The binder covered a surface of a bacterial peptidoglycan-binding protein made of exposed loops and neighbouring strands. Its two helices lay over a patch containing a proline and a tryptophan, while its acidic N-terminal loop reached towards a region bearing lysines and arginines.

Target sequence: MDWRVAKALLTLKDQVNARAPRRSKASDGTIGDAAHASRSSDHNPWISDGRQGVVTAMDITHDPNGGCDANALAEAIRASKDKRVKYIIWNRRIASSAPKDGQPAWAWRPYSGRNPHNHHVHISVGTEKADYDSTAPWAI

Starting sequence of the 94-residue minibinder: DEEGDKESLEDEALWAKLLNKFLKKFFSLVSKLEKKGFKMTDKRQNKLMKVFRKIFEKHILSAPQKEGEKAIEIVLSEMEAIANDPEKVKKILQ

In silico complex, binder last:
């Protein structure tokens, strides 16, 4: 495979896994997941870094019983205003790091995509290397 | 810029195979352009990727699942045709 996941997202995943080591990963996703490959452009490696494609989106399974409440995770990331974030999709809502559709940055807006994102939270990071490959800790 | 739903192939293995063929061709063409004297910075590679991604989506997302392997050959051929046209490349990389 001539692609990888952005380091910022791997850092996020590692932090979630460390806090919830027994969580379900049934709805986790990056590339090659049929449910996400057909619906998400950021789940495909459309960014080039050197001679490698970079995937800039990740889904993390909602498993509150396993210690990963995706609602709490989505809100923690949104509230942090982490500059690496491009947008977050959770439970029929989307929040972008920039103003959109007449709403200020980071405001939840209705999300009308076919997948309501109620079994996982989707996080997309920015397309600049300083953002997508930053390994800074996430405030989660 | 935000993610939305798109129709695509249902077969995970086929999608990954087609995407790998696309990426291999893309980076092969980047190398050929460098040998022809184009400075292929990450910014310029991403400009080229935006054009080639649209070609991929045009043919692969509209194709029936069993025709995906035929559709990818059209994609690769169109990518090569663009990369072999220096005036188109110059315009894309501006």
């Amino acid at each position: 495979m001539d692609w990888r996941v952005a380091k910022a997202l791997l850092t996020l995943k590692d932090q979630v896994n460390a806090r919830a080591p027994r969580r379900s990963k049934a709805s986790d996703g990056t590339i090659g997941d049929a449910a996400h490959a057909s619906r998400s452009s950021d789940h495909n490696p459309w960014i080039s870094d050197g001679r490698q494609g970079v995937v800039t989106a990740m889904d993390i399974t909602h498993d509150p019983n396993g210690g990963c409440d995706a609602n709490a995770l989505a809100e923690a990331i949104r509230a942090s205003k982490d500059k690496r974030v491009k947008y977050i999709i959770w439970n029929r809502r989307i929040a972008s790091s920039a103003p959109k559709d007449g709403q200020p940055a980071w405001a939840w807006r209705p999300y009308s995509g076919r997948n309501p994102h109620n079994h996982h939270v989707h996080i997309s990071v920015g397309t600049e290397k300083a953002d997508y490959d930053s390994t800074a800790p996430w405030a989660i | 810029d935000e993610e939305g739903d798109k129709e695509s192939l249902e077969d995970e293995a086929l999608w990954a195979k087609l995407l790998n063929k696309f990426l291999k061709k893309f980076f092969s063409l980047v190398s050929k352009l460098e040998k022809k004297g184009f400075k292929m910075t990450d910014k310029r590679q991403n400009k080229l990727m935006k054009v080639f991604r649209k070609i991929f989506e045009k043919h692969i997302l509209s194709a029936p699942q069993k025709e995906g392997e035929k559709a990818i050959e059209i994609v690769l051929s169109e990518m090569e045709a663009i990369a072999n046209d220096p005036e188109k490349v110059k315009k894309i990389l501006q």

All structures and effects on binding were computed rather than measured. Every swap refers to a binder position.

## Design 1

The swaps p.Glu3Met and p.Asn46Ile were predicted to impair binding. In the binder's loop, Glu3 had rested against target Tyr87 and hydrogen-bonded to target His122, while Asn46, in helix 2, had bonded to the backbone of target Ser48. Neither hydrophobic side chain could supply such bonds, and no reliable pose emerged. The start remained the running best.

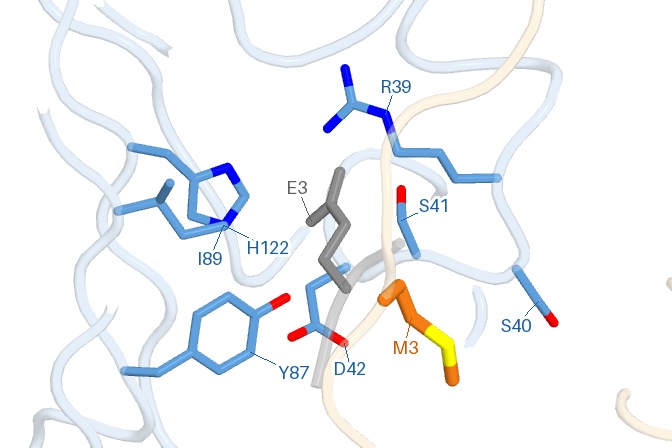
The p.Glu3Met swap, with the old side chain gray, the new one orange, and target residues including Tyr87 and His122 blue. In every panel, a dashed line is a polar contact in that particular model; the description keeps to bonds found in a majority of the models.

## Design 2

Pairing p.Asp5Leu with p.Asn46Ile was also predicted to impair binding, and both were dropped. Binder Asp5, in the loop, had hydrogen-bonded to the backbone of target Arg114. The new complex could not be modelled with confidence. Sharing a swap with design 1 cast suspicion on binder Ile46, without isolating its effect.

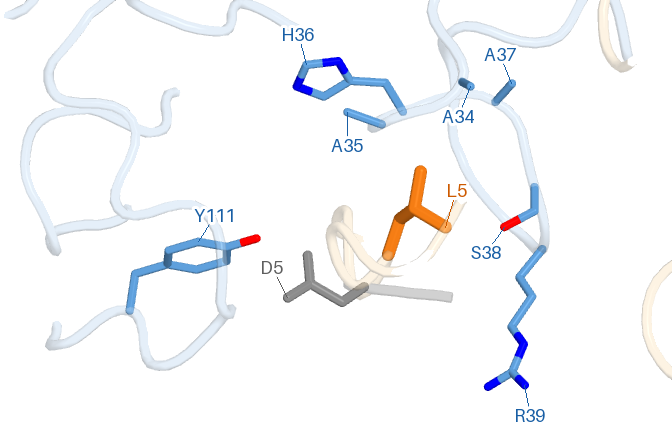
The p.Asp5Leu swap with target Ala34 to Arg39 and Tyr111.

## Design 3

On its own, p.Asp42Asn was predicted to improve binding. Binder Asp42, in helix 2, had sat close to the like charge of target Asp49. The neutral amide hydrogen-bonded to that carboxylate and kept the bond to the backbone of target Gly50, probably turning repulsion into attraction with little change in shape. This design became the running best.

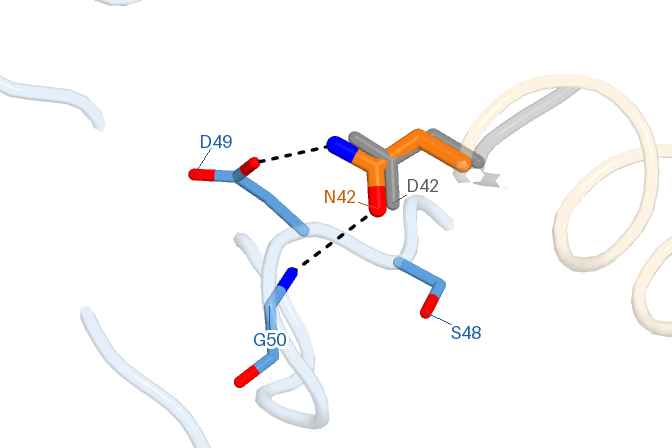
The p.Asp42Asn swap with target Ser48, Asp49 and Gly50.

## Design 4

Together, p.Leu23Lys and p.Phe27Gln were predicted to impair binding severely and were not kept. In helix 1, Leu23 had lain against target Asp2, Trp3 and Pro45, and Phe27 against target Ser48, Arg51 and Gln52. No dependable pose was found, but the polar replacements plausibly removed hydrophobic packing that seated the helix.

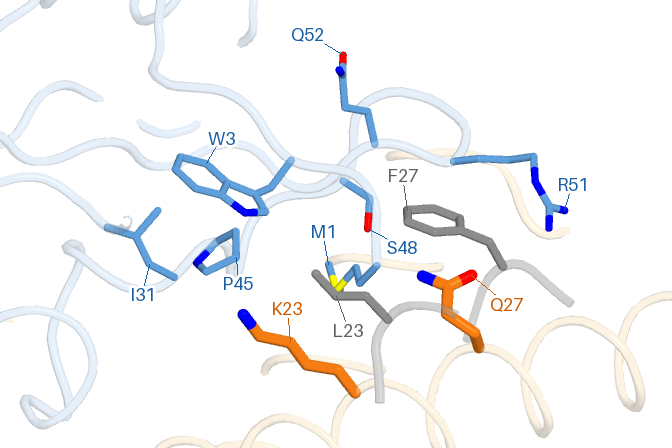
The p.Leu23Lys and p.Phe27Gln swaps with target Trp3, Pro45, Arg51 and Gln52.

## Design 5

The combination of p.Asp5Glu and p.Glu12Pro was predicted to improve binding and was carried forward. In the running best, binder Asp5 had only grazed target Asp33 and Arg114. The pose now shifted, and the longer Glu5 lay against target Ser41 and formed a salt bridge with target Arg39. Binder Pro12 made little contact, although proline often suits the start of a helix. Either swap could have contributed.

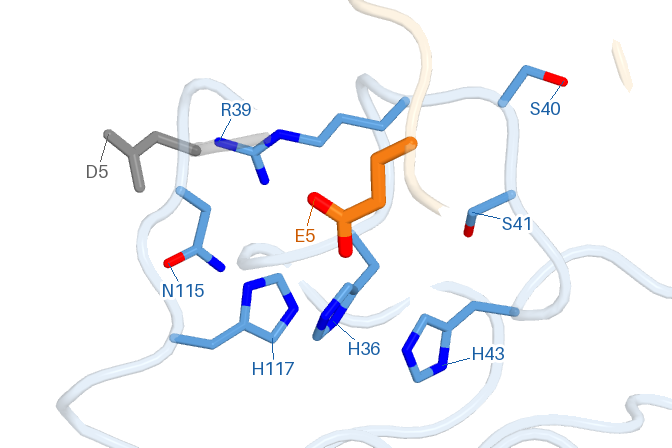
The p.Asp5Glu swap with target Arg39 and Ser41, the old binder laid onto the new pose.

## Design 6

The single swap p.Leu19His was predicted to impair binding, so leucine stayed. In helix 1, Leu19 had contacted target Asn44 and Trp46. Histidine kept both partners and added target Pro45, so the contacts did not explain the result. Partly burying a polar ring may have carried a cost.

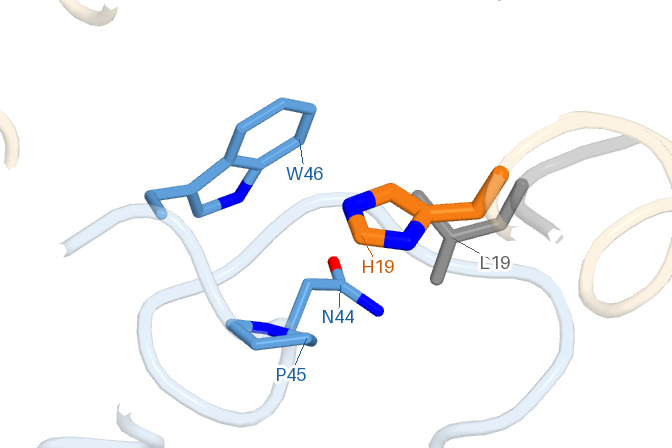
The p.Leu19His swap with target Asn44, Pro45 and Trp46.

## Design 7

With p.Gly4Glu and p.Lys6Glu, predicted binding was essentially unchanged. The backbone bond from binder position 4 moved from target Tyr87 to Tyr111, and position 6 exchanged backbone pairing with target Ser40 for a hydrogen bond to target His117. Binder Glu5 lost its salt bridge. Gains and losses apparently balanced, and the running best stood.

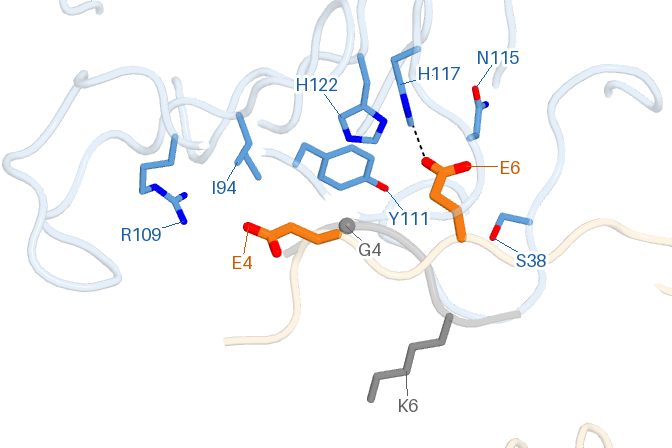
The p.Gly4Glu and p.Lys6Glu swaps with target Tyr111 and His117.

## Design 8

Introducing p.Asn46Phe and p.Arg53Met was predicted to impair binding greatly, and neither was retained. In helix 2, Asn46 had touched target Ile47 and bonded to the backbone of target Ser48, while Arg53 had lain against target Trp46. No reliable pose remained to inspect, though a bulky ring unable to replace the amide's bond was a plausible cause.

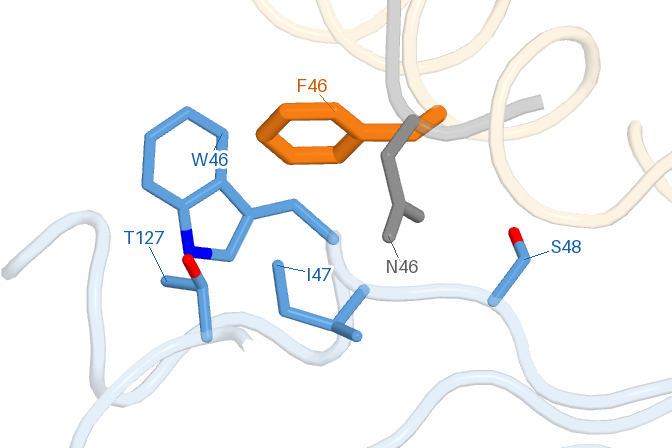
The p.Asn46Phe swap with target Trp46, Ile47, Ser48 and Thr127.

## Design 9

The loop swaps p.Glu2Lys and p.Glu5Gln were predicted to impair binding and were discarded. Binder position 2 lost its backbone bond to target Lys86, and Gln5 offered target Arg39 a hydrogen bond in place of a salt bridge. Other loop contacts also disappeared. A less acidic loop probably suited this basic surface less well.

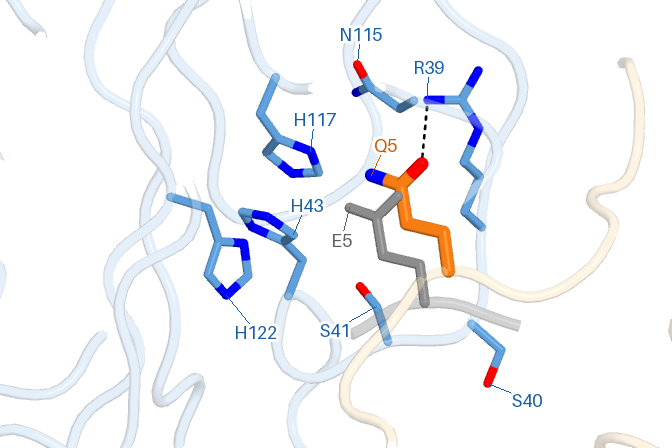
The p.Glu5Gln swap with target Arg39, Ser40 and Ser41.

## Design 10

Combining p.Asp11Ser with p.Leu19Met was predicted to improve binding, giving a new running best. Binder Asp11 had lacked a steady partner, whereas Ser11 brushed target Ser38, to which binder Glu10 gained a backbone bond. Binder Met19 lay against target Pro45 and Trp46, where leucine had met Asn44 and Trp46. Histidine had also reached the proline, so any benefit from methionine may have come from its flexible, nonpolar character.

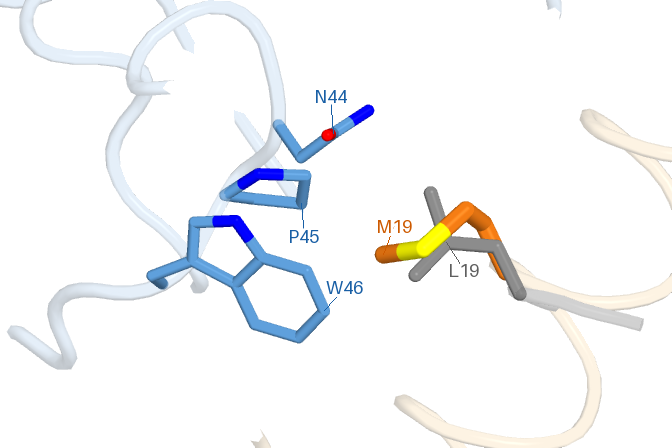
The p.Leu19Met swap with target Asn44, Pro45 and Trp46.

## Design 11

A design carrying p.Glu5Ser, p.Lys6Tyr and p.Met49Asn was predicted to impair binding and was set aside. Binder Ser5 lost the salt bridge to target Arg39, and Tyr6 leaned on that arginine instead of pairing with the backbone of target Ser40. In helix 2, Asn49 replaced packing against target Trp46 with a bond to its backbone. Any of these losses could have mattered.

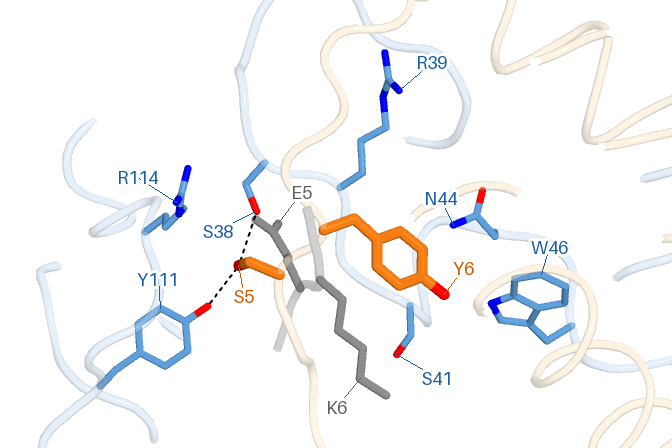
The p.Glu5Ser and p.Lys6Tyr swaps with target Ser38, Arg39 and Ser41.

## Design 12

The swaps p.Phe26Asp and p.Asn46Glu were predicted to impair binding sharply and were dropped. Position 26, in helix 1, only skimmed target Ser48 before and after. Binder Glu46 still touched target Ile47 but bonded to target Thr127 instead of the Ser48 backbone. Unlike an amide, a carboxylate cannot donate a hydrogen bond, and removing phenylalanine may also have disturbed the binder's own packing.

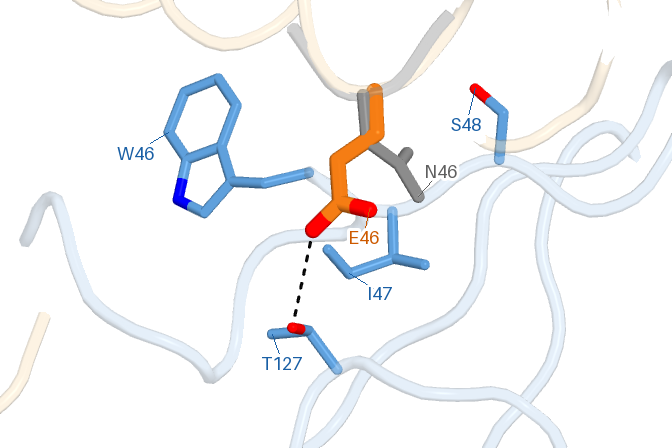
The p.Asn46Glu swap with target Ile47, Ser48 and Thr127.

## Design 13

Together, p.Gly4Phe, p.Asn46Trp and p.Arg53Phe were predicted to impair binding severely, leaving the running best in place. The original residues had contacted target Tyr87, Ser48 and Trp46, respectively. Large aromatic groups may have crowded these sites or restricted the loop, but the pose was too uncertain to tell.

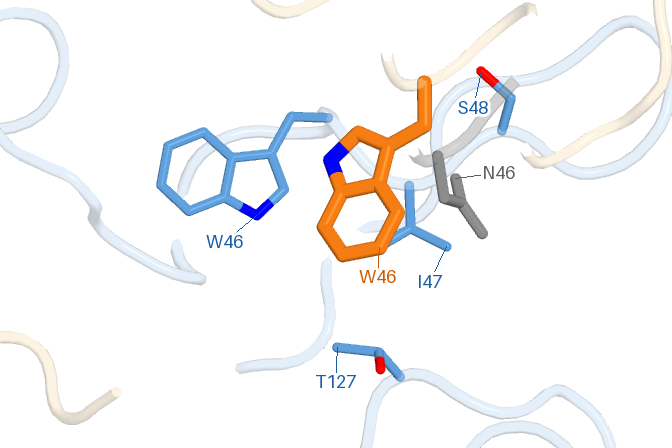
The p.Asn46Trp swap with target Trp46, Ile47 and Ser48.

## Design 14

The pair p.Ser11Glu and p.Leu23Phe was predicted to impair binding and was not kept. Binder position 11 still just brushed target Ser38. Binder Phe23 retained leucine's contact with target Pro45 and added target Met1 and Trp46, but binder Met19 lost its hold on the proline. The larger ring may have displaced its neighbour.

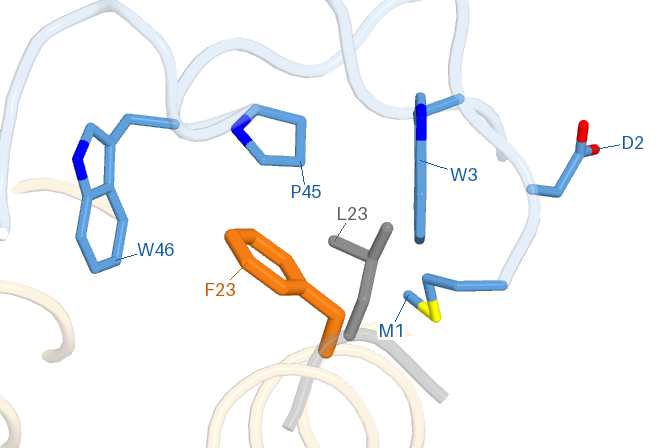
The p.Leu23Phe swap with target Met1, Pro45 and Trp46.

## Design 15

Introducing p.Lys6Leu, p.Glu10Leu and p.Ser31Asp was predicted to improve binding, and all three entered the running best. The loop leucines preserved backbone bonds to target Ser40 and Ser38. In helix 1, Ser31 had scarcely reached target Arg51, whereas Asp31 formed a salt bridge with it. That charge pair was the most visible gain, although its contribution was not isolated.

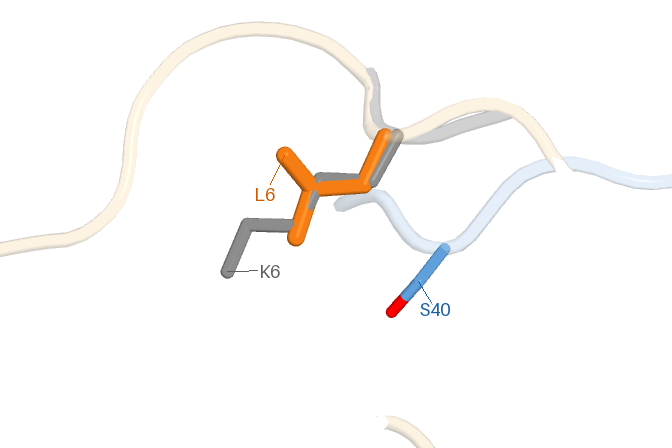
The p.Lys6Leu swap with target Ser40.

## Design 16

The swaps p.Glu2Met, p.Asp31Asn and p.Phe56Gly were predicted to impair binding and were discarded. Binder Met2 kept the backbone bond to target Lys86, but Asn31 reduced the salt bridge with target Arg51 to a hydrogen bond. Binder Gly56 lost phenylalanine's contact with target Trp46 and may also have loosened helix 2.

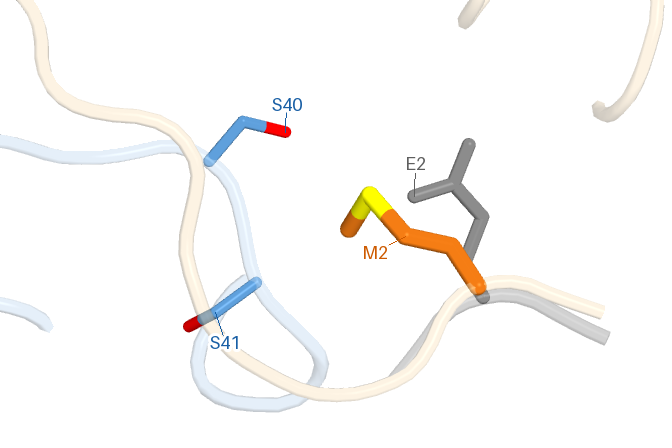
The p.Glu2Met swap with target Ser40 and Ser41.

## Design 17

Pairing p.Ser8His with p.Lys24Ile was predicted to impair binding, so neither was retained. Binder His8 gained contacts along target Ala37 to Arg39, while position 24, in helix 1, lost its packing against target Met1. The loop's backbone bonds to target Lys86, Tyr87 and Lys100 disappeared, suggesting that local gains came at a cost further along the chain.

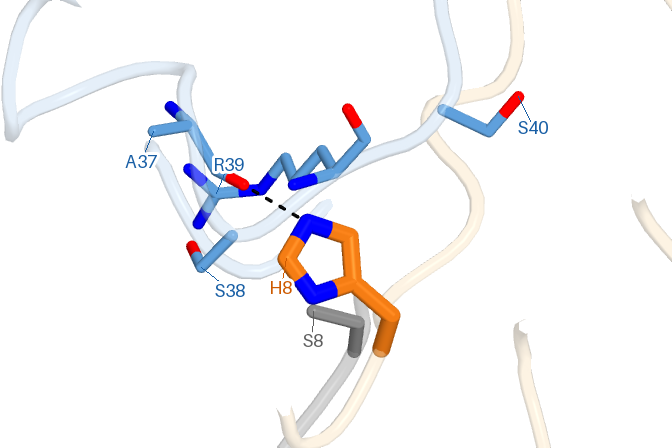
The p.Ser8His swap with target Ala37 to Ser40.

## Design 18

Predicted binding stayed about the same with p.Val30Phe and p.Met49Asp, and the running best stood. Binder Phe30 touched target Arg51 more lightly than valine had. Binder Asp49 kept methionine's contact with target Trp46 and added hydrogen bonds to target Ser48, but binder Asn42 lost its bond to target Asp49. These changes may have cancelled out.

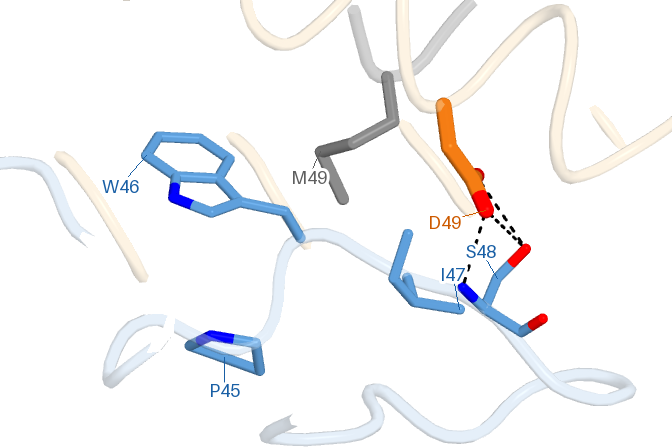
The p.Met49Asp swap with target Trp46, Ile47 and Ser48.

## Design 19

The swaps p.Leu6Phe and p.Lys24Met were predicted to leave binding much as it was and were not adopted. Binder Phe6 kept the main-chain pairing with target Ser40, a bond that does not directly involve the side chain. Binder Met24 only grazed target Met1, against which lysine had packed.

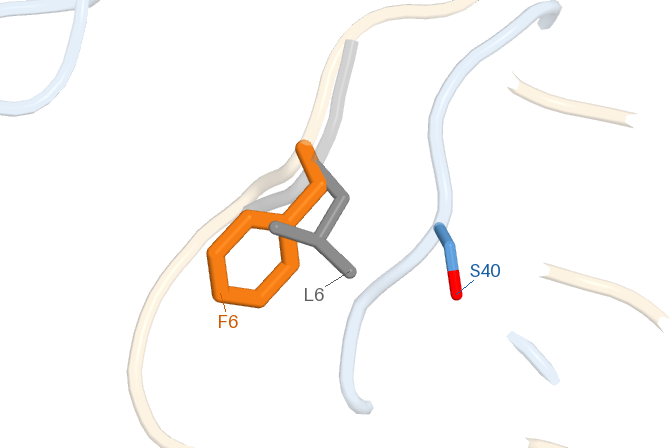
The p.Leu6Phe swap with target Ser40.

## What the predictions favored

Design 15 was the best overall, with predicted binding far better than that of the start. It carried p.Asp5Glu, p.Lys6Leu, p.Glu10Leu, p.Asp11Ser, p.Glu12Pro, p.Leu19Met, p.Ser31Asp and p.Asp42Asn, and its interface was modelled with confidence.

Final sequence: DEEGELESLLSPALWAKLMNKFLKKFFSLVDKLEKKGFKMTNKRQNKLMKVFRKIFEKHILSAPQKEGEKAIEIVLSEMEAIANDPEKVKKILQ

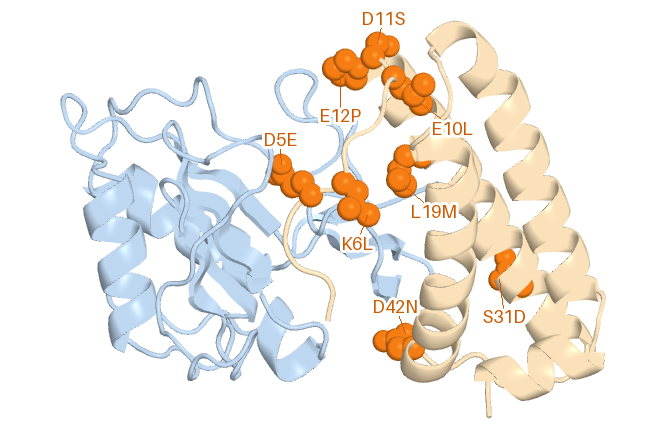
The final complex, with the target pale blue, the binder pale orange and side chains that differ from the start as orange spheres.

In the binder's loop, the predictions favored acidic side chains, with Glu3 facing target Arg109, and Glu5 and Glu7 facing target Arg39. Backbone bonds also held this loop, and binder position 6 maintained its bond as lysine, leucine or phenylalanine.

On the helices, they favored a largely hydrophobic cover for target Asn44, Pro45 and Trp46, supplied by binder Trp15, Met19, Phe22, Leu23, Met49, Arg53 and Phe56. Around target Arg51, the favored arrangement combined packing from binder Phe27 and Val30 with the negative charges of Asp31 and Glu34. Small neutral amides suited binder positions 42 and 46, opposite target Asp49 and the Ser48 backbone.

Single swaps argued against aspartate at binder position 42 and histidine at 19. Less directly, combined swaps argued against removing the charge at 5, placing polar residues at 23 and 27, or enlarging Leu23. The predictions consistently favored keeping binder Asn46: although it was never changed alone, every design that replaced it was predicted to impair binding.